Interviewer: The target is a DUF3168 domain-containing protein from Bacteroidales: METLFLSIQKRLAESMPELTLVDEDYGQLNTEEDTYPVTFPCALIQIEEIDWDQLAGSSQKGKASIRVKLAIDCYDDTHYSSGTAQKAADRMSLYKKMHGLLNMFKGGILTNEKGEVIDKGFQPLKRVKSVFYSLPGRINVYEGDYSCTILDL

The starting minibinder is: GLEERLRRLEEKVAYFRENPPSREELRELERELNELVREAREELGEPYSSYIPPKMSFGRPSPSRKWIENILRQVANFLEKLRRLVERARQ

Structure prediction before any mutation:
Amino acid sequence: METLFLSIQKRLAESMPELTLVDEDYGQLNTEEDTYPVTFPCALIQIEEIDWDQLAGSSQKGKASIRVKLAIDCYDDTHYSSGTAQKAADRMSLYKKMHGLLNMFKGGILTNEKGEVIDKGFQPLKRVKSVFYSLPGRINVYEGDYSCTILDL
Amino acid sequence: GLEERLRRLEEKVAYFRENPPSREELRELERELNELVREAREELGEPYSSYIPPKMSFGRPSPSRKWIENILRQVANFLEKLRRLVERARQ
């Protein structure tokens, strides 16, 4: 579980230099005002839930639901006649880049010095939904909802 | 030069962490930060410019001390990242 979060965070932070912040989502965008304690553009990552199934013995198999929010402030006009309409497409392209980094991403496998696997990591992430919305203060959020399989042994 | 502007902003952020800035001072910091970013991208060129965000925004400023502290911490972290990148580029 923790390796799942850290691996996603690392992958986004290292491969998306456009992001000024890559953080856990602990409600930074849930304010009653139009100010948010983040710098933009940012990505916020939450492991939303894990549905566990029992395996033989004491082991369990989990289906993790991961939500990744790409939040971007919208400071340019984007209407057809503005000369800056491409700025809207640029934001959508940044979301597509984020998805390309997360789609089928797997990791978190740990081995000891003898080459024995001590953590089987997480299986490839699959996108299950895209959710797009705006927040007060001209903030657009491009959210990718993912699932993957993890093991608890 | 670029290194001098970077050092000045690092010192300003350190000062503001001990002496909370006004809203006007935060807007000025945001402007200066983006000017530094623009200059760094132009001066360093590829491949280094592709590792520097083209813009950093604070959104709408808040008078909240907690908000200000969070923003300043994020700026400080960014400047540290930028410094390491500049040093790598100058080797």
């Amino acid at each position: 579980m923790e390796t799942l979060f850290l691996s996603i965070q690392k992958r986004l932070a290292e491969s998306m230099p456009e992001l000024t912040l890559v953080d856990e989502d602990y409600g930074q965008l849930n304010t009653e005002e139009d100010t948010y304690p983040v710098t933009f553009p940012c990505a916020l990552i939450q492991i939303e839930e894990i549905d566990w199934d029992q395996l033989a013995g004491s082991s369990q198999k989990g289906k993790a639901s991961i939500r990744v929010k790409l939040a971007i402030d919208c400071y340019d006009d984007t209407h057809y006649s503005s000369g800056t309409a491409q700025k809207a497409a640029d934001r959508m392209s940044l979301y597509k880049k984020m998805h390309g980094l997360l789609n089928m991403f797997k990791g978190g496998i740990l081995t000891n010095e003898k080459g024995e696997v001590i953590d089987k990591g997480f299986q490839p992430l699959k996108r299950v939904k895209s959710v797009f919305y705006s927040l007060p203060g001209r903030i657009n959020v491009y959210e990718g909802d993912y699932s993957c399989t993890i093991l608890d042994l | 030069g670029l290194e001098e502007r970077l050092r000045r902003l690092e010192e300003k952020v350190a000062y503001f962490r001990e002496n909370p800035p006004s809203r006007e001072e935060l807007r000025e910091l945001e402007r200066e930060l983006n000017e530094l970013v623009r200059e760094a991208r132009e001066e360093l060129g590829e491949p280094y410019s592709s590792y520097i965000p083209p813009k950093m925004s604070f959104g709408r400023p808040s008078p909240s001390r907690k908000w200000i502290e969070n923003i300043l911490r994020q700026v400080a972290n960014f400047l540290e990242k930028l410094r390491r990148l500049v040093e790598r580029a100058r080797q």

Where do they meet?

Designer: Mostly at target loops, around Thr20 and from Asp34 to Phe40. A binder loop crosses them, its Ser57 hydrogen-bonding to target Phe40 and Asp73, while the binder's third helix contributes Trp67, Asn70 and Gln74. All structures and outcomes here are computed predictions, not measurements.

Interviewer: What does I71V/Q74N do?

Designer: It is predicted to be advantageous and becomes the baseline. Binder Gln74 hydrogen-bonds to target Pro37 and Thr39; the shorter Asn74 gives up those bonds and rests against Leu21 and Thr39. Binder position 71 stays peripheral, and Trp67 gains packing against target Tyr36. Smaller side chains may seat the helix better.

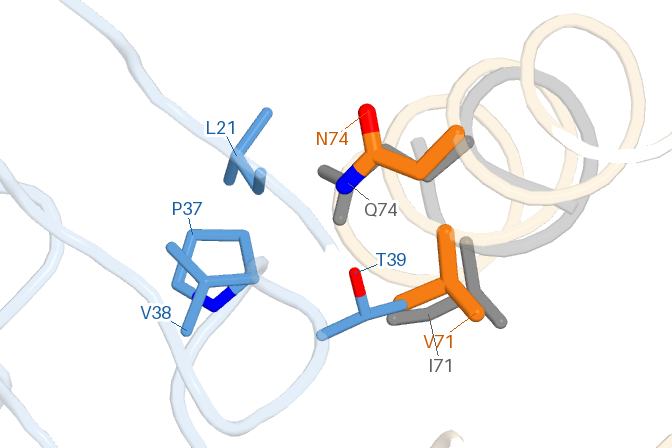
I71V/Q74N near target Leu21 and Thr39, with old side chains gray, new ones orange and target residues blue. Here and below, any dashes link polar atoms that lie close in one sampled model; the discussion ignores those that don't recur across predictions.

Interviewer: And P53F/P61Y?

Designer: The calculation strongly disfavors it. Binder Phe53 leaves target Thr20 for a patch including Pro41, Ile72 and Leu94, while binder Pro54, Met56 and Trp67 lose contacts. The large ring may displace the loop, though Tyr61, only grazing target Thr35, could contribute.

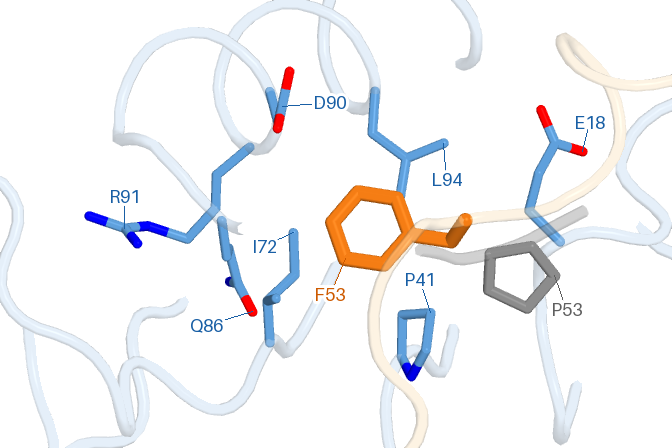
P53F near target Glu18, Pro41, Ile72 and Leu94, with the old binder laid onto the new pose.

Interviewer: What about Y51Q alone?

Designer: This variant is expected to be a stronger binder and is carried forward. Both side chains merely brush target Pro17, so the contacts don't explain the gain.

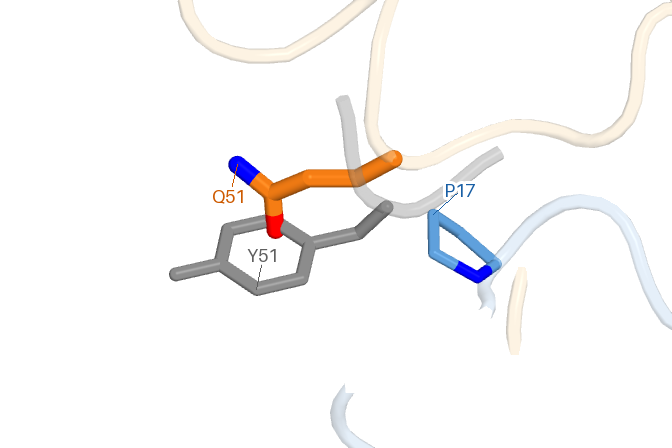
Y51Q beside target Pro17.

Interviewer: How does P61N/N74Q fare?

Designer: It is predicted to be very damaging. Binder Gln74 regains hydrogen bonds to the target backbone, and Asn61 bonds to target Asp34, but binder Arg60 loses its packing and salt bridge there. Added hydrogen bonds need not improve an interface.

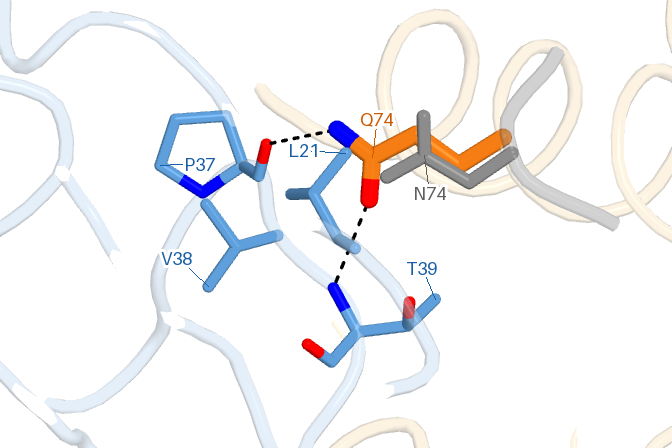
N74Q among target Leu21, Pro37, Val38 and Thr39.

Interviewer: And L33I/P61I/N70A/K81R?

Designer: The calculation favors it, and all four swaps join the baseline. Unlike the lysine, binder Arg81 hydrogen-bonds to the backbone of target Pro17 and Leu19, plausibly because its guanidinium offers several donors. Binder Ala70 keeps the contact with target Pro37, Ile61 stays marginal, and Ile33 makes no lasting contact. No swap can be credited individually.

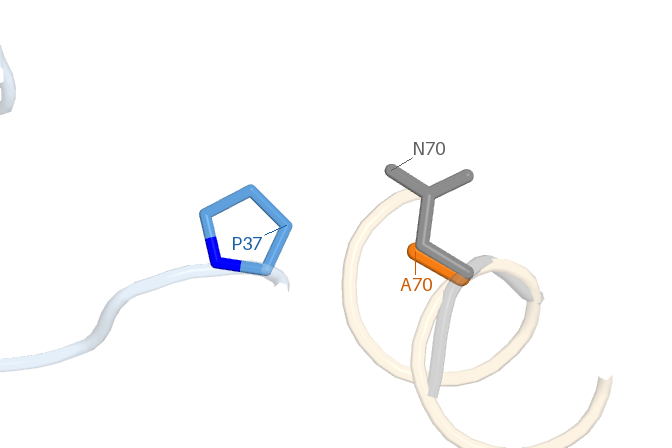
N70A beside target Pro37.

Interviewer: What happens with A70T/V71Y?

Designer: A much weaker binder is expected. Binder Thr70 still meets target Pro37, but Tyr71 only skims that loop. Binder Trp67 loses its hydrogen bond to target Tyr36, and Asn74 leaves target Leu21, suggesting that extra bulk unseats the helix.

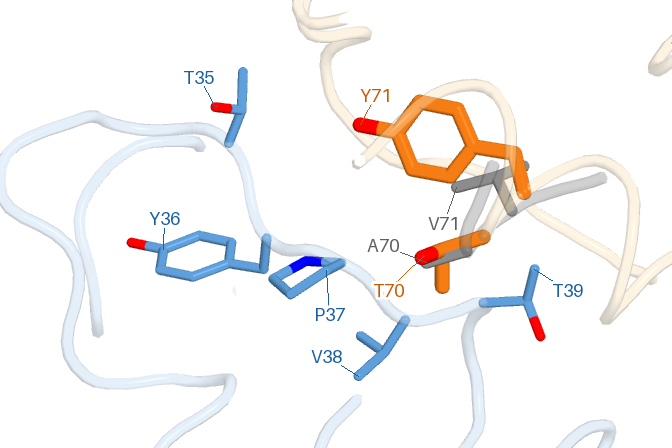
A70T/V71Y along target Thr35 to Thr39.

Interviewer: And M56E/S62A?

Designer: It is heavily disfavored, with no reliable predicted placement. In the baseline, binder Met56 lies against target Thr20 and Thr39, and binder Ser62 against Thr35. Putting a charge where methionine packs may be costly, but both swaps are suspects.

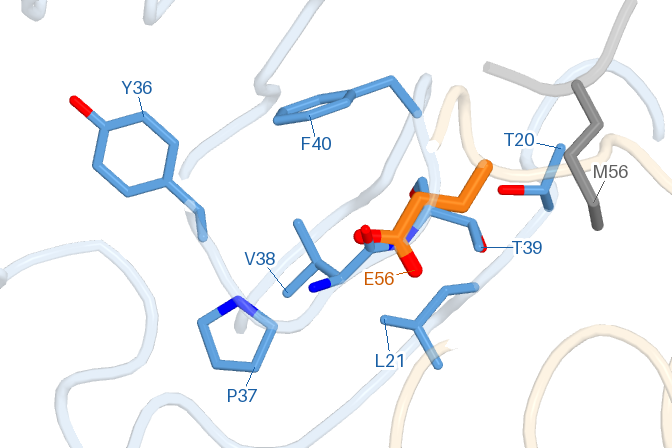
M56E near target Thr20 and Thr39, with the variant laid onto the earlier pose.

Interviewer: What of F58M/S62Y?

Designer: The predicted damage is large. Binder Phe58 rests on target Thr39, whereas Met58 only grazes Val38 and Phe40. Binder Tyr62 keeps the contact with target Thr35. A flexible chain may be a poor substitute for the flat ring, although tyrosine's bulk could also matter.

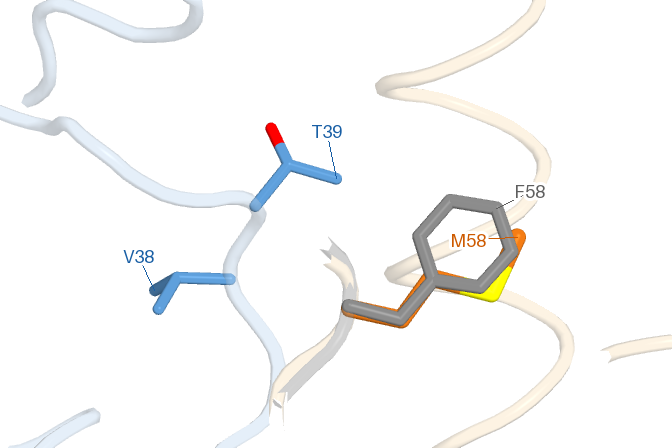
F58M beside target Val38 and Thr39.

Interviewer: How about Q51L/P53H/P54F/R60L?

Designer: The calculation strongly disfavors it and cannot place it confidently. The variant replaces binder Arg60, which pairs with target Asp34, and both prolines lying against target Glu18. Prolines restrict the backbone, so their loss may loosen the loop.

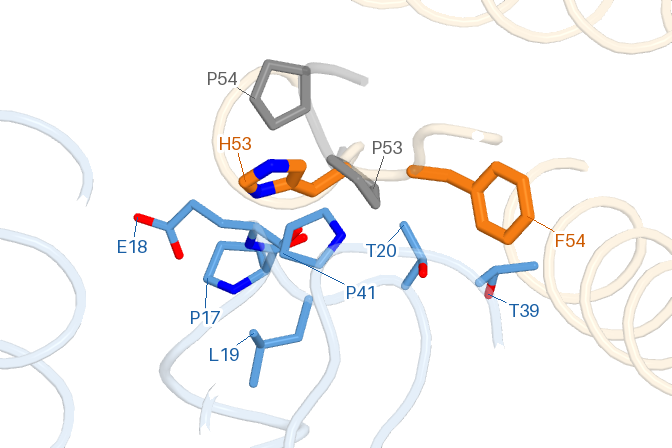
P53H/P54F near target Pro17 to Thr20, with the variant laid onto the earlier pose.

Interviewer: And I52M/P53N/V71N/N74I?

Designer: It is expected to bind far more weakly, and its pose is uncertain. Baseline Pro53 and Asn74 touch the target around Thr20 and Leu21, so loop and helix may both lose support. There are no dependable new contacts to confirm that.

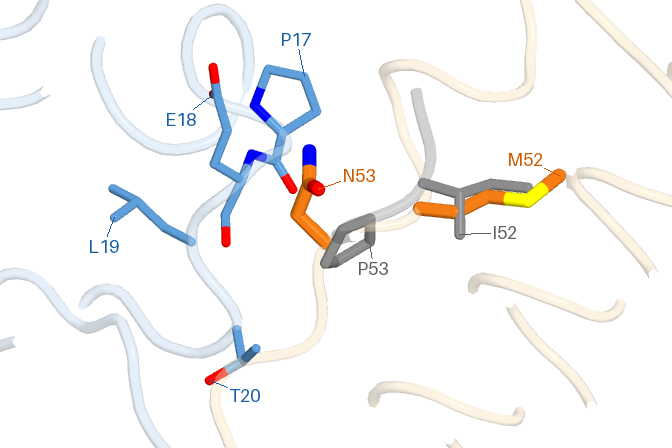
I52M/P53N near target Pro17 to Thr20, with the variant laid onto the earlier pose.

Interviewer: What does S50R/K55R give?

Designer: It is predicted to be tolerated, with no real gain, so the baseline stays. Binder Arg50 remains marginal. Where Lys55 hardly engages, Arg55 forms a salt bridge with target Asp73 and leans on Tyr75. The cost of stripping water from those charges may cancel the benefit.

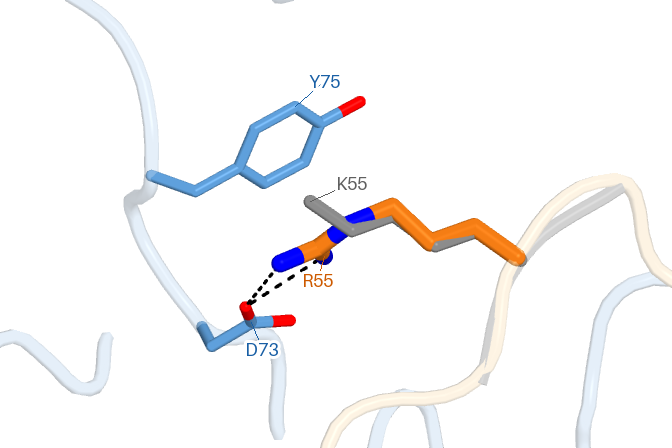
K55R beside target Asp73 and Tyr75.

Interviewer: And Q51S/P53G/P54S/W67D?

Designer: This is predicted to be severely damaging. Binder Trp67 covers target Thr35 to Pro37 and hydrogen-bonds to the Tyr36 backbone; Asp67, lacking both ring and donor, keeps only Pro37. Replacing the binder's prolines also sheds packing around target Glu18, so the blame may be shared.

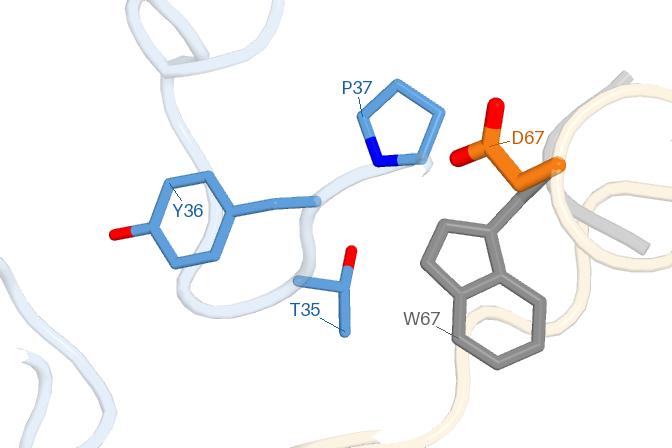
W67D beside target Thr35, Tyr36 and Pro37.

Interviewer: How does P54S/R60Q/S62L/R81M do?

Designer: It is sharply disfavored by the calculation. Binder Ser54 loses target Glu18, Gln60 cannot form the salt bridge, and Leu62 only brushes target Thr35. Binder Met81 has no side-chain donor to replace arginine's bonds to the target backbone. These losses may add up.

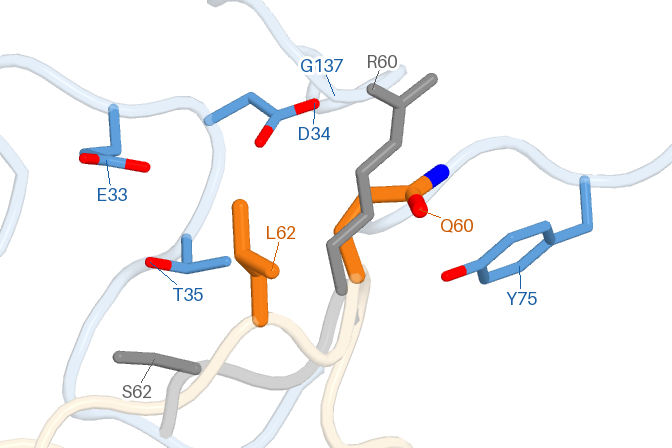
R60Q/S62L near target Asp34, Thr35 and Gly137.

Interviewer: What about S57M/G59L?

Designer: It is predicted to be highly damaging, leaving no trustworthy pose. Methionine cannot replace the binder Ser57 hydroxyl that bonds to target Asp73. Binder Gly59 hardly meets the target, but may allow a loop shape that leucine resists. Either swap could disturb the backbone pairing with target Phe40.

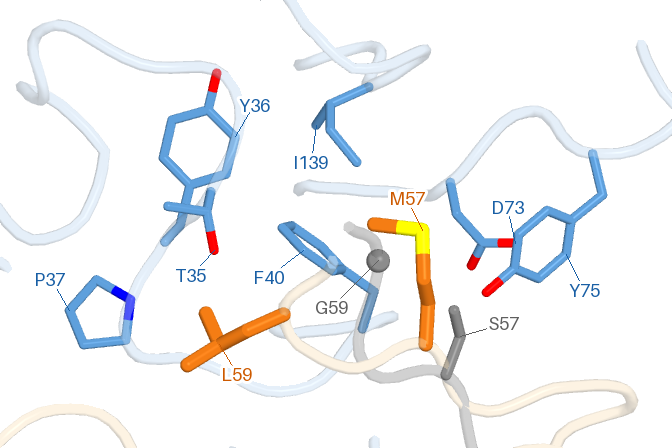
S57M/G59L near target Phe40, Asp73 and Tyr75.

Interviewer: And R60Q/S62M/R73E/R81A?

Designer: A weaker binder is expected. The salt bridge to target Asp34 and binder Arg81's hydrogen bonds disappear again, and Pro53 slips off target Glu18. Binder position 73 has no stable contact either way. Keeping Pro54, and packing against target Thr35 through Met62, might explain why the decline is milder than in the earlier variant containing R60Q.

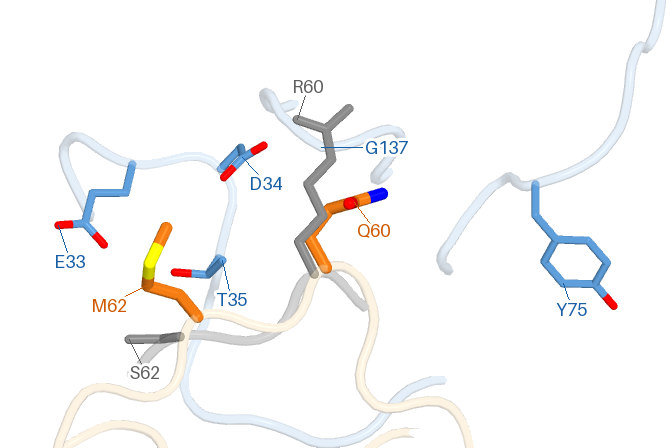
R60Q/S62M near target Asp34, Thr35 and Gly137.

Interviewer: What does R60Y do alone?

Designer: It is predicted to be tolerated, about level with the baseline, which stays. Binder Tyr60 packs against target Asp34 and Gly137 as arginine does, but forms no salt bridge. That suggests the charge is dispensable here, and that the R60Q variants may suffer mainly from their other swaps.

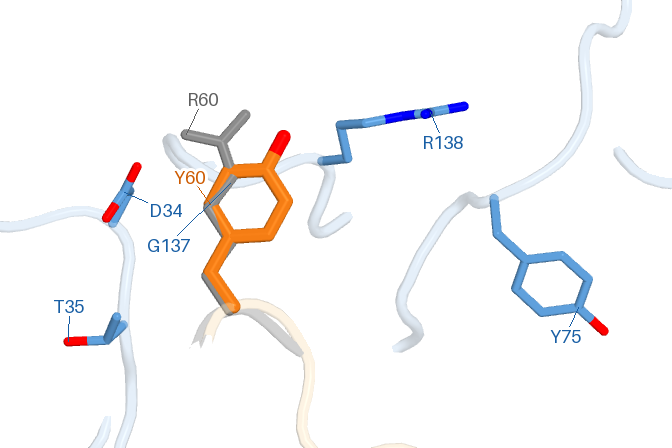
R60Y near target Asp34 and Gly137.

Interviewer: Which design is best overall?

Designer: The one carrying L33I/Y51Q/P61I/N70A/I71V/Q74N/K81R. It is strongly favored over the start, with a confidently predicted interface: GLEERLRRLEEKVAYFRENPPSREELRELEREINELVREAREELGEPYSSQIPPKMSFGRISPSRKWIEAVLRNVANFLERLRRLVERARQ

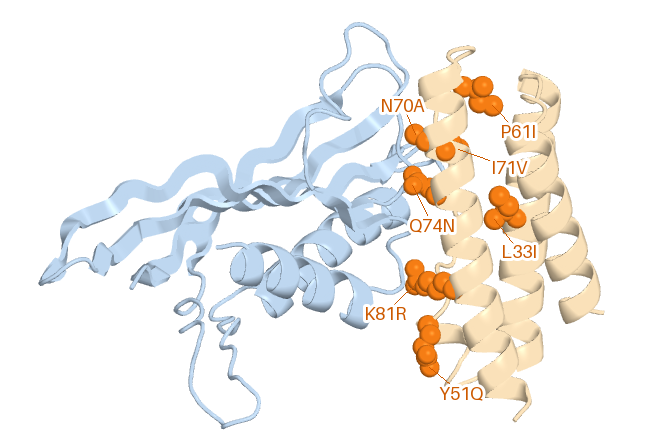
The whole final complex, with the target pale blue, the binder pale orange and side chains that differ from the start as orange spheres.

Interviewer: So what does this target want from a binder?

Designer: The predictions favor a binder loop with prolines at 53 and 54 against target Glu18, nonpolar Met56 and aromatic Phe58 on target Thr39, and a small Ser57 bonding to target Phe40 and Asp73. Binder position 60 accepts arginine or tyrosine, both large enough to cover target Asp34 and Gly137.

On the binder helix, they favor Trp67 across target Thr35 to Pro37, compact residues at 70, 71 and 74, and Arg81 donating hydrogen bonds to the backbone of target Pro17 and Leu19.

They disfavor variants that replace those binder prolines, Ser57, Gly59 or Ser62, put acids at 56 or 67, or add bulk at 70 and 71. Those swaps all come in combinations, so each one's share of the damage remains an inference.